# An antibody Fv against a bacteriocin immunity protein

The target is a bacteriocin immunity protein from Companilactobacillus, or possibly one domain of it. The site is a largely helical surface with both hydrophobic and charged side chains.

Target sequence: MNEKKLFSEINRACANPEIERDIEIRSSLLKFARQLEDGTNYKLICVRLSNYISFYLASHWLRAPQALLDLGQDIKDDADEYRGVTSGDVLVDGILS

Starting Fv: VH: QVQLQESGPGLVKPSETLSLTCTVSGFTVGDNDWHWVRQAPGKGLEWLGVIDDEGDTNYNTPFTSRLTISVDTSKNQFSLKLSSVTAADTAVYYCARERLSYFDHWGQGTLVTVSS VL: EIVLTQSPDFQSVTPKEKVTITCRASQSVSFLLHWYQQKPDQSPKLLIKHATQLASGIPSRFSGSGSGTDFTLTINSLEAEDAATYYCQQDTGGVFTFGQGTKLEIK

Modelled complex:
Amino acid sequence: MNEKKLFSEINRACANPEIERDIEIRSSLLKFARQLEDGTNYKLICVRLSNYISFYLASHWLRAPQALLDLGQDIKDDADEYRGVTSGDVLVDGILS
Amino acid sequence: QVQLQESGPGLVKPSETLSLTCTVSGFTVGDNDWHWVRQAPGKGLEWLGVIDDEGDTNYNTPFTSRLTISVDTSKNQFSLKLSSVTAADTAVYYCARERLSYFDHWGQGTLVTVSS
Amino acid sequence: EIVLTQSPDFQSVTPKEKVTITCRASQSVSFLLHWYQQKPDQSPKLLIKHATQLASGIPSRFSGSGSGTDFTLTINSLEAEDAATYYCQQDTGGVFTFGQGTKLEIK
């Protein structure tokens, strides 16, 4: 994932019929796209977007448009990397031990 | 200060290969997405293709068999080759830089005439 | 292929008046719709990016609106230097297309 690919995926999700009809999801995704264009680190946008999707699922009985779930899966590794989450353990073993 | 400058022969014979170069200053050519766009006299803009920062290309469908876009990082240039040209390929050719879907910098354009 | 259809093809306009130009996409392009101005013998110049965002150095009399399939470029108080041809452009999946252009002339 990089800045261009993230921007492209957000806009593809906004064009998906389920999301295009849902003004609140679409508006949230477009806020993230604007933050990305304004120069915000794309991995931070992956974190914000992942948090949004998690919150959306929690408030909708774990149901969401498939395009939103697919976006969440595509950004997961970059979001986890930015958070320092330990699936790779490199930061825990090498720096903080 | 960003500058894109097209160069190449202004006259090309039918059936030969049109070859143009865009010289870039202000950006590193290997770190950006570069496009060729053309405009026949009195007509609209026509997208030809792109080469991205990984060297991957995507060409407009009518040109897929005739068009090659390439990068020379040592000279900070990218280029266009269009084979088997006809009079229909007479146009002003522009190089352009893409930023997130839009073209924010354009060359001045160079007219290429295809004539016997 | 996504086709962009502009309206009108040509318009003759009195200075200081409001001008609107439309661009319709054959299928949704979300916000990936941009506007350019081209004067005779010049390269295109970016006016509006991502449907609504004014490009750097562009006068505030220019604005863009719309999303999905229907987009509008507005010039709120036309000036003589705004006589030019205007193009919309989209990017879907790395495939780029332009509208056919709208020529504005000053009366």
């Amino acid at each position: 994932m990089n800045e261009k690919k993230l921007f492209s995926e957000i806009n593809r999700a906004c064009a998906n019929p389920e999301i295009e009809r849902d003004i609140e999801i679409r508006s949230s995704l477009l806020k993230f796209a604007r933050q990305l264009e304004d120069g915000t680190n794309y991995k931070l946008i992956c974190v914000r977007l992942s948090n949004y999707i998690s919150f959306y699922l929690a408030s909708h009985w774990l149901r969401a448009p498939q395009a939103l779930l697919d976006l969440g899966q595509d950004i997961k590794d970059d979001a986890d990397e930015y958070r320092g989450v330990t699936s790779g353990d490199v930061l825990v073993d090498g720096i903080l031990s | 200060q960003v500058q894109l400058q097209e160069s190449g022969p202004g006259l090309v014979k039918p059936s030969e290969t049109l070859s143009l170069t865009c010289t870039v200053s202000g950006f590193t050519v290997g770190d950006n997405d570069w496009h060729w766009v053309r405009q026949a006299p009195g007509k609209g803009l026509e997208w030809l293709g792109v080469i991205d920062d990984e060297g991957d290309t995507n060409y407009n469908t009518p040109f897929t068999s005739r068009l090659t876009i390439s990068v020379d990082t040592s000279k900070n240039q990218f280029s266009l080759k269009l084979s088997s040209v006809t009079a229909a390929d007479t146009a002003v050719y522009y190089c352009a830089r893409e930023r997130l879907s839009y073209f924010d910098h354009w060359g001045q354009g160079t007219l290429v005439t295809v004539s016997s | 292929e996504i086709v962009l259809t502009q309206s009108p093809d040509f318009q003759s306009v009195t200075p200081k008046e409001k001008v609107t130009i439309t661009c319709r996409a054959s299928q949704s392009v979300s916000f990936l719709l941009h506007w350019y101005q081209q004067k005779p013998d010049q390269s295109p110049k970016l006016l509006i990016k991502h449907a609504t965002q004014l490009a750097s150095g562009i006068p505030s009399r220019f604005s863009g609106s719309g999303s999905g399939t229907d987009f509008t470029l507005t010039i709120n108080s036309l000036e003589a230097e705004d006589a030019a041809t205007y193009y919309c452009q989209q990017d879907t999946g790395g495939v780029f297309t332009f509208g056919q252009g709208t020529k504005l002339e000053i009366k």

Every structure here is a computer model, and every effect on binding is predicted from those models, not measured. Antibody residues carry H: (heavy chain) or L: (light chain), and target residues have no prefix. Numbering is sequential along each chain, not by an antibody scheme. Each mutant is compared with the parent, the best design so far.

## The heavy-chain loops and their light-chain neighbours

What does H:Glu54Asp do in CDR-H2, where the glutamate only grazes the target's Asn2 and Lys5?

It is predicted to be neutral, and the parent stays. The aspartate keeps a faint contact with Lys5, so this position probably lies too near the rim for its length to matter.

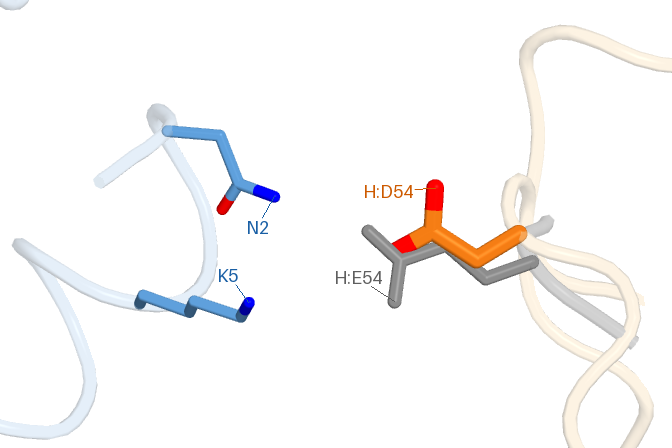
H:Glu54Asp beside Asn2 and Lys5, with the old side chain gray, the new one orange and target residues blue. Each close-up shows one of several predicted models, with close polar atoms joined by dashes; the discussion ignores those that don't recur across predictions.

The framework residue L:Lys49 forms a salt bridge with Glu37. How does L:Lys49His fare?

Predicted affinity falls. The mutant cannot be placed reliably on the target, so its contacts are unknown, but a shorter, mostly uncharged histidine would be unlikely to preserve the bridge.

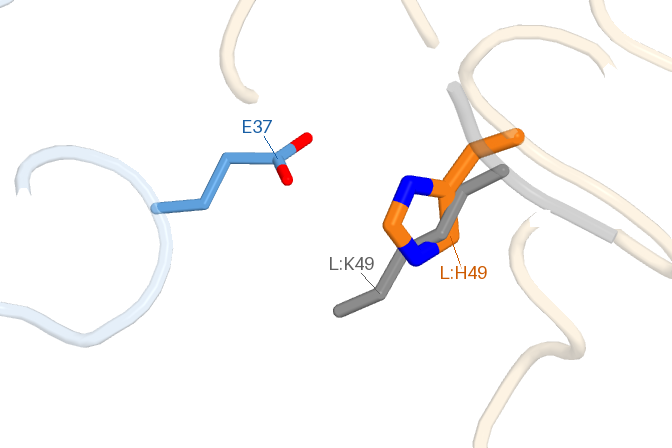
L:Lys49His with the target's Glu37.

H:Arg99 in CDR-H3 makes salt bridges with Glu3 and Glu37, while L:Ser30 in CDR-L1 rests against Ala15. What follows from H:Arg99Lys/L:Ser30Tyr?

The predicted effect is negative, and the modelled binding orientation is uncertain. Lysine keeps the charge but lacks arginine's broad guanidinium group, and tyrosine adds bulk. Either could be responsible.

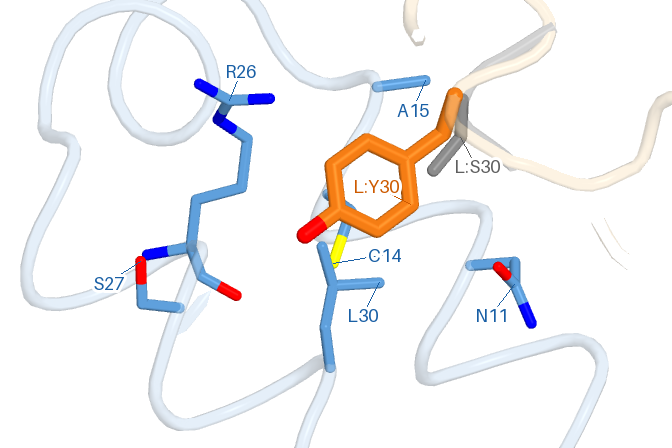
L:Ser30Tyr, laid onto the parent's pose, with Asn11, Cys14, Ala15, Arg26 and Leu30.

What about H:Leu100Asn, which replaces a CDR-H3 leucine lying against Glu3, Phe7 and Glu37?

Predicted affinity is about unchanged, and the parent is retained. Asparagine still contacts Phe7 and Glu37 and hydrogen-bonds to the latter, which may offset the lost hydrophobic surface.

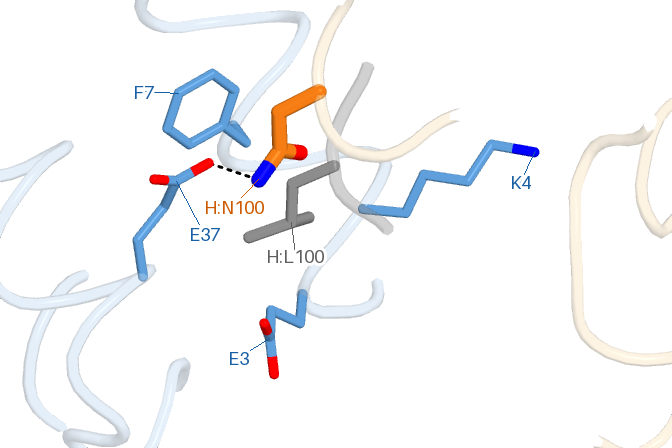
H:Leu100Asn among Glu3, Lys4, Phe7 and Glu37.

How does H:Arg99Ser/L:Ser30Phe compare, again replacing the arginine that pairs with Glu3 and Glu37 and the serine beside Ala15?

This mutant is predicted to be deleterious. No dependable model of the complex emerges. Serine cannot form the arginine's salt bridges and phenylalanine may crowd CDR-L1, but their effects cannot be separated.

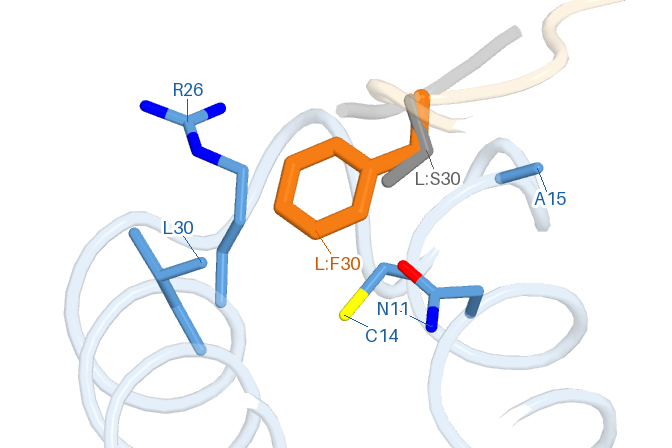
L:Ser30Phe with Asn11, Cys14, Ala15, Arg26 and Leu30.

## CDR-L1 and the surface from Asn11 to Glu37

What happens when L:Ser30Gly alone removes the side chain that meets Ala15?

Predicted affinity rises sharply, and this mutant becomes the parent. Glycine itself only brushes Asn11 and Ala15, but the backbone of L:Val29 gains a hydrogen bond to Asn11, and L:Phe31 now reaches Ile10 and Cys14. Glycine's small size or backbone freedom probably lets the loop settle closer, so the benefit appears to come through its neighbours.

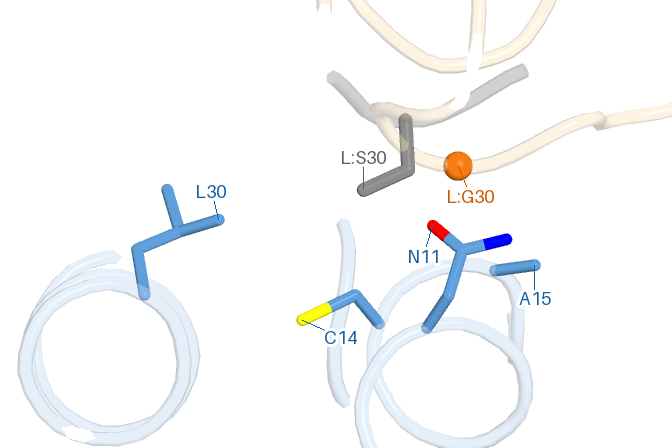
L:Ser30Gly near Asn11, Cys14, Ala15 and Leu30.

What does L:Lys49Tyr do at the framework salt bridge to Glu37?

Its predicted effect is negative. Tyrosine makes only glancing contact with Glu37. As with histidine, the likely cost is the missing positive charge.

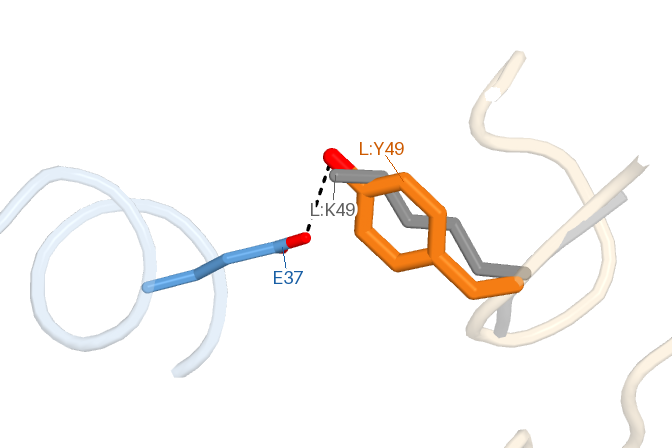
L:Lys49Tyr beside the target's Glu37.

L:Phe31 nestles among Phe7, Ile10, Asn11, Cys14, Leu30 and Ala33, with its backbone hydrogen-bonded to Asn11. What comes of L:Phe31Asn?

Predicted affinity falls steeply. Asparagine merely skims Asn11 and Leu30, and the backbone bonds to Asn11 from this residue and L:Val29 disappear. The ring seems both to cover a hydrophobic patch and to hold the loop in place, jobs that ill suit a small polar group.

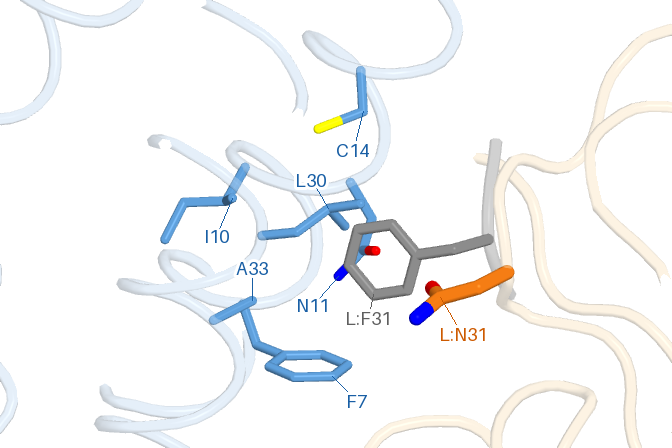
L:Phe31Asn with Phe7, Ile10, Asn11, Cys14, Leu30 and Ala33.

In this parent H:Leu100 touches Glu3, Lys4, Phe7 and Glu37. How does H:Leu100Val perform?

The substitution is predicted to be deleterious. Valine retains only the Phe7 contact. Since asparagine, which branches at the same carbon as leucine, is tolerated in the starting design, reach may matter more here than hydrophobicity.

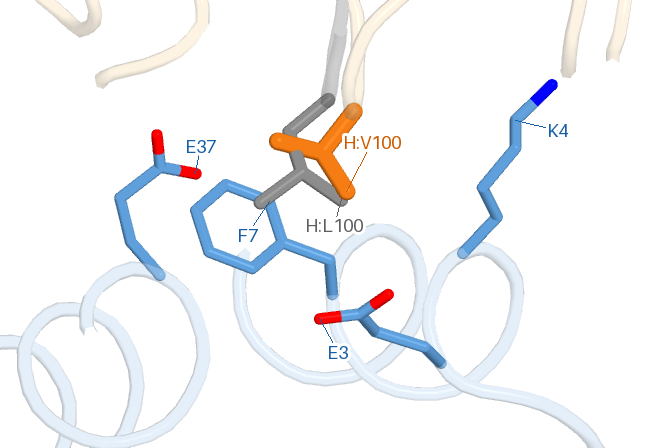
H:Leu100Val among Glu3, Lys4, Phe7 and Glu37.

## Arg34, Glu37 and the adjoining hydrophobic patch

H:Tyr102 in CDR-H3 hydrogen-bonds to Glu37, and L:Gln53 in CDR-L2 lightly touches Arg34 and Glu37. What is the effect of H:Tyr102Lys/L:Gln53Glu?

Predicted affinity rises, and both substitutions pass into the new parent. H:Lys102 forms a salt bridge with Glu37, and L:Glu53 forms one with Arg34, despite sitting near the like charge of Glu37. Elsewhere, H:Asp53 replaces H:Glu98 as a salt-bridge partner of Lys4, and L:His50 loses its hydrogen bond to Glu37. Better charge matching is a plausible cause, though neither substitution can be credited alone.

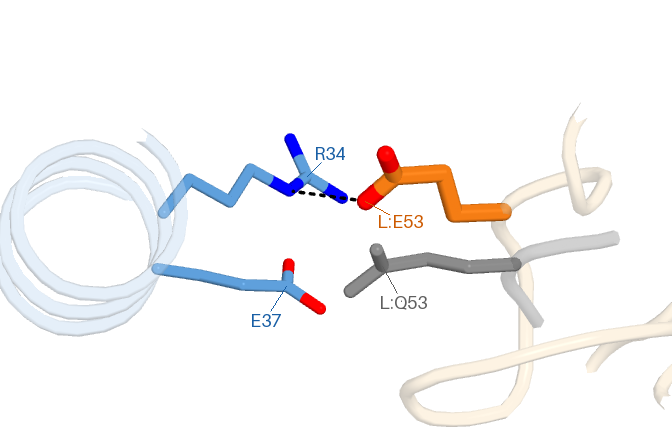
L:Gln53Glu with the target's Arg34 and Glu37.

What if H:Lys102Arg/L:Phe31Ile changes both that lysine at Glu37 and the ring on the patch around Ile10 and Leu30?

The predicted effect is strongly negative. Arginine preserves the salt bridge, whereas isoleucine keeps the backbone bond to Asn11 but packs only against Leu30. The H:Asp53 bridge to Lys4 and a hydrogen bond from L:Ser28 to Glu20 also go. Losing the ring is the likelier cause, given L:Phe31Asn, but arginine is not tested alone.

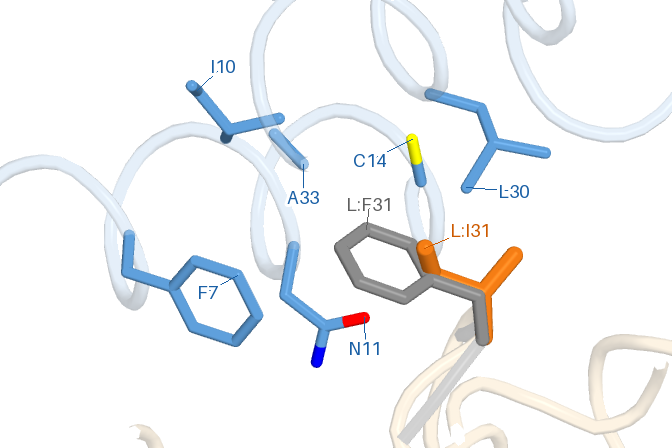
L:Phe31Ile with Phe7, Ile10, Asn11, Cys14, Leu30 and Ala33.

L:Gly30 lies just within reach of Asn11 and Ala15, and L:Lys49 both leans on Glu37 and pairs with its charge. Where does L:Gly30Glu/L:Lys49Tyr lead?

It leads to a large fall in predicted affinity, with no trustworthy placement from which to read contacts. Tyrosine is already unfavorable by itself, and glutamate may also undo the close fit that glycine seems to allow.

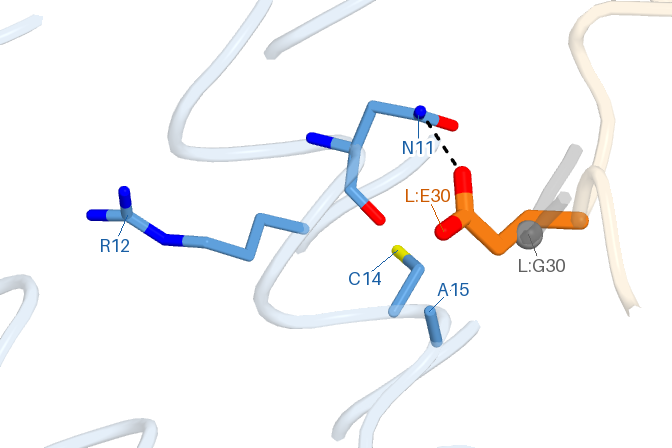
L:Gly30Glu near Asn11, Arg12, Cys14 and Ala15.

How does L:Phe31His/L:Lys49His fare, with histidines replacing the phenyl ring on the hydrophobic patch and the lysine bridging to Glu37?

The pair is predicted to be highly deleterious. L:His31 packs only against Leu30, and L:His49 touches Glu37 without a salt bridge. Hydrogen bonds from L:Ser28 to Glu20 and L:Val29 to Asn11 vanish, as does the contact of H:Leu100 with Lys4. Both substitutions may contribute, since histidine is less hydrophobic than phenylalanine and less readily charged than lysine.

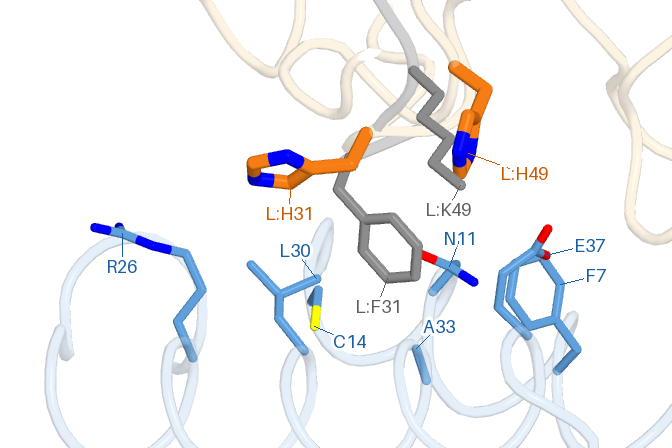
L:Phe31His/L:Lys49His with Phe7, Asn11, Cys14, Leu30, Ala33 and Glu37.

H:Leu100 now rests on Lys4, Phe7 and Glu37, while L:Phe31 still covers its patch. What does H:Leu100Trp/L:Phe31Ile bring?

Predicted affinity falls far below the parent's. Tryptophan contacts Glu3, Phe7, Leu36 and Glu37, and isoleucine meets Cys14, Arg26 and Leu30. L:His50 gains contact with Leu30 and a hydrogen bond to Glu37, but H:Arg99 loses its bridge to Glu3 and its bond to the Glu37 backbone. Tryptophan may displace that neighbour, although the missing phenylalanine could explain much of the drop.

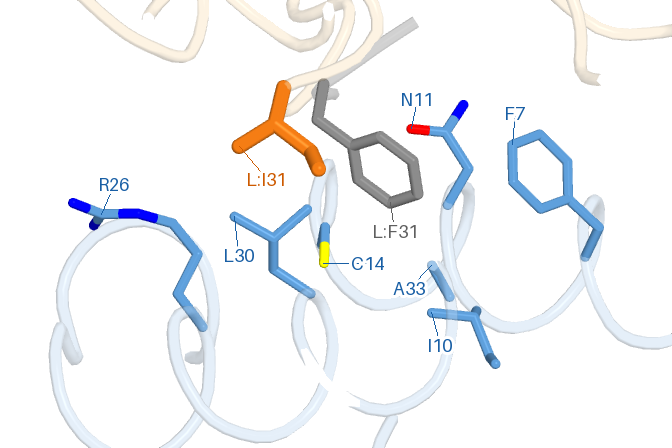
L:Phe31Ile among Phe7, Ile10, Asn11, Cys14, Arg26, Leu30 and Ala33.

## Light-chain contacts at Phe7 and Arg34

L:Leu32 in CDR-L1 sits against Phe7 and Asn11. What does L:Leu32Val do?

It is predicted to be beneficial and is carried forward. Valine touches the same residues, and H:Lys102 now packs against Glu37 as well as pairing with it. The contacts do not clearly explain the gain, though a smaller side chain may let the surfaces fit more closely.

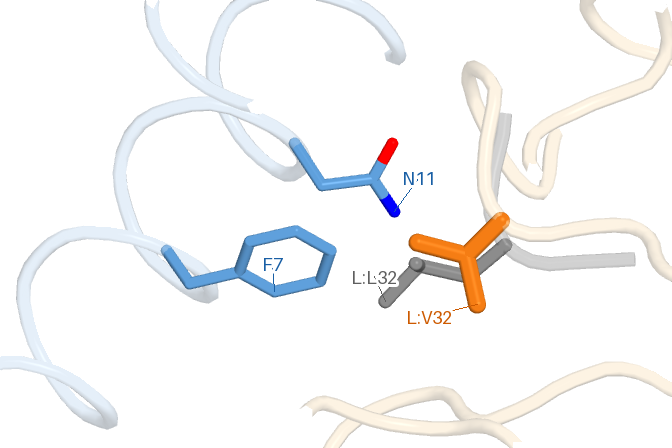
L:Leu32Val beside Phe7 and Asn11.

L:Glu53 lies against Arg34 and forms a salt bridge with it, close to the negative Glu37. How does L:Glu53Ile turn out?

Predicted affinity falls, so glutamate stays. Isoleucine still touches Arg34 but cannot pair with its charge. L:His50 gains a hydrogen bond to Glu37, while H:Lys102 and L:Lys49 stop packing against that residue and H:Arg99 loses its bond to the Glu37 backbone. The Arg34 bridge appears to outweigh any repulsion from Glu37.

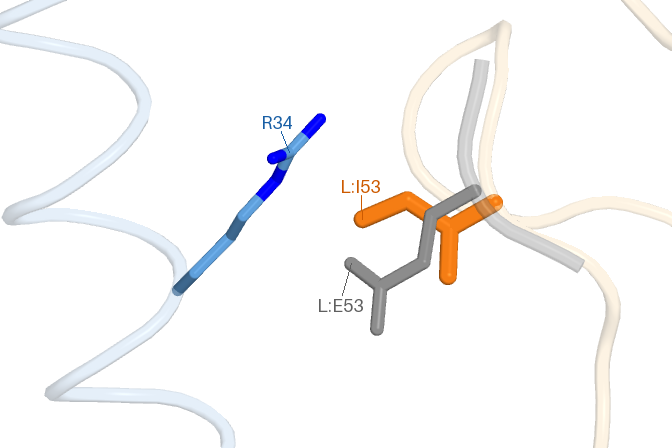
L:Glu53Ile with the target's Arg34.

## The interface as a whole

The best design carries H:Tyr102Lys/L:Ser30Gly/L:Leu32Val/L:Gln53Glu. Its predicted affinity is far above that of the start, and its interface is modelled with confidence.

Final Fv: VH: QVQLQESGPGLVKPSETLSLTCTVSGFTVGDNDWHWVRQAPGKGLEWLGVIDDEGDTNYNTPFTSRLTISVDTSKNQFSLKLSSVTAADTAVYYCARERLSKFDHWGQGTLVTVSS VL: EIVLTQSPDFQSVTPKEKVTITCRASQSVGFVLHWYQQKPDQSPKLLIKHATELASGIPSRFSGSGSGTDFTLTINSLEAEDAATYYCQQDTGGVFTFGQGTKLEIK

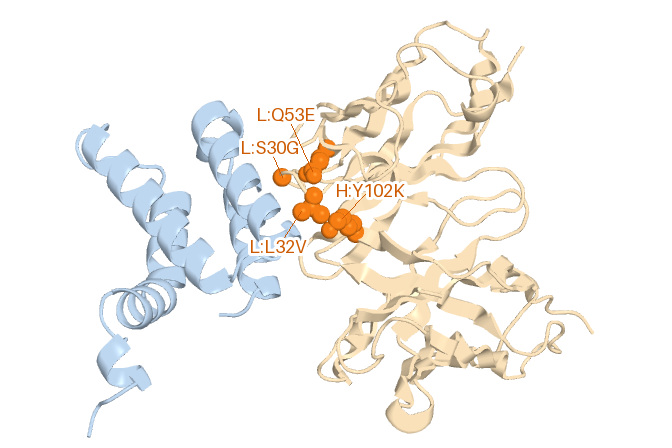
The final complex, with the target pale blue, the binder pale orange and side chains that differ from the start as orange spheres.

What does this target want from a binder?

The predictions favor phenylalanine at L:31, covering Phe7, Ile10, Cys14, Leu30 and Ala33. They prefer small neighbours for it, glycine at L:30 and valine over leucine at L:32, with the loop backbone hydrogen-bonded to Asn11. At H:100 they favor enough reach to touch both Phe7 and Glu37, as leucine and asparagine have.

Around this core they favor complementary charges: L:Lys49 and H:Lys102 at Glu37, H:Arg99 at Glu3, and L:Glu53 at Arg34. H:Asp33 and H:Asp53 also pair with Lys4 in the model, though neither is varied.

The predictions argue against giving up the phenyl ring at L:31, removing the charge at L:49 or L:53, or shortening H:100 to valine. Large side chains at L:30 and replacements of H:Arg99 also look unfavorable, although that evidence comes only from double mutants.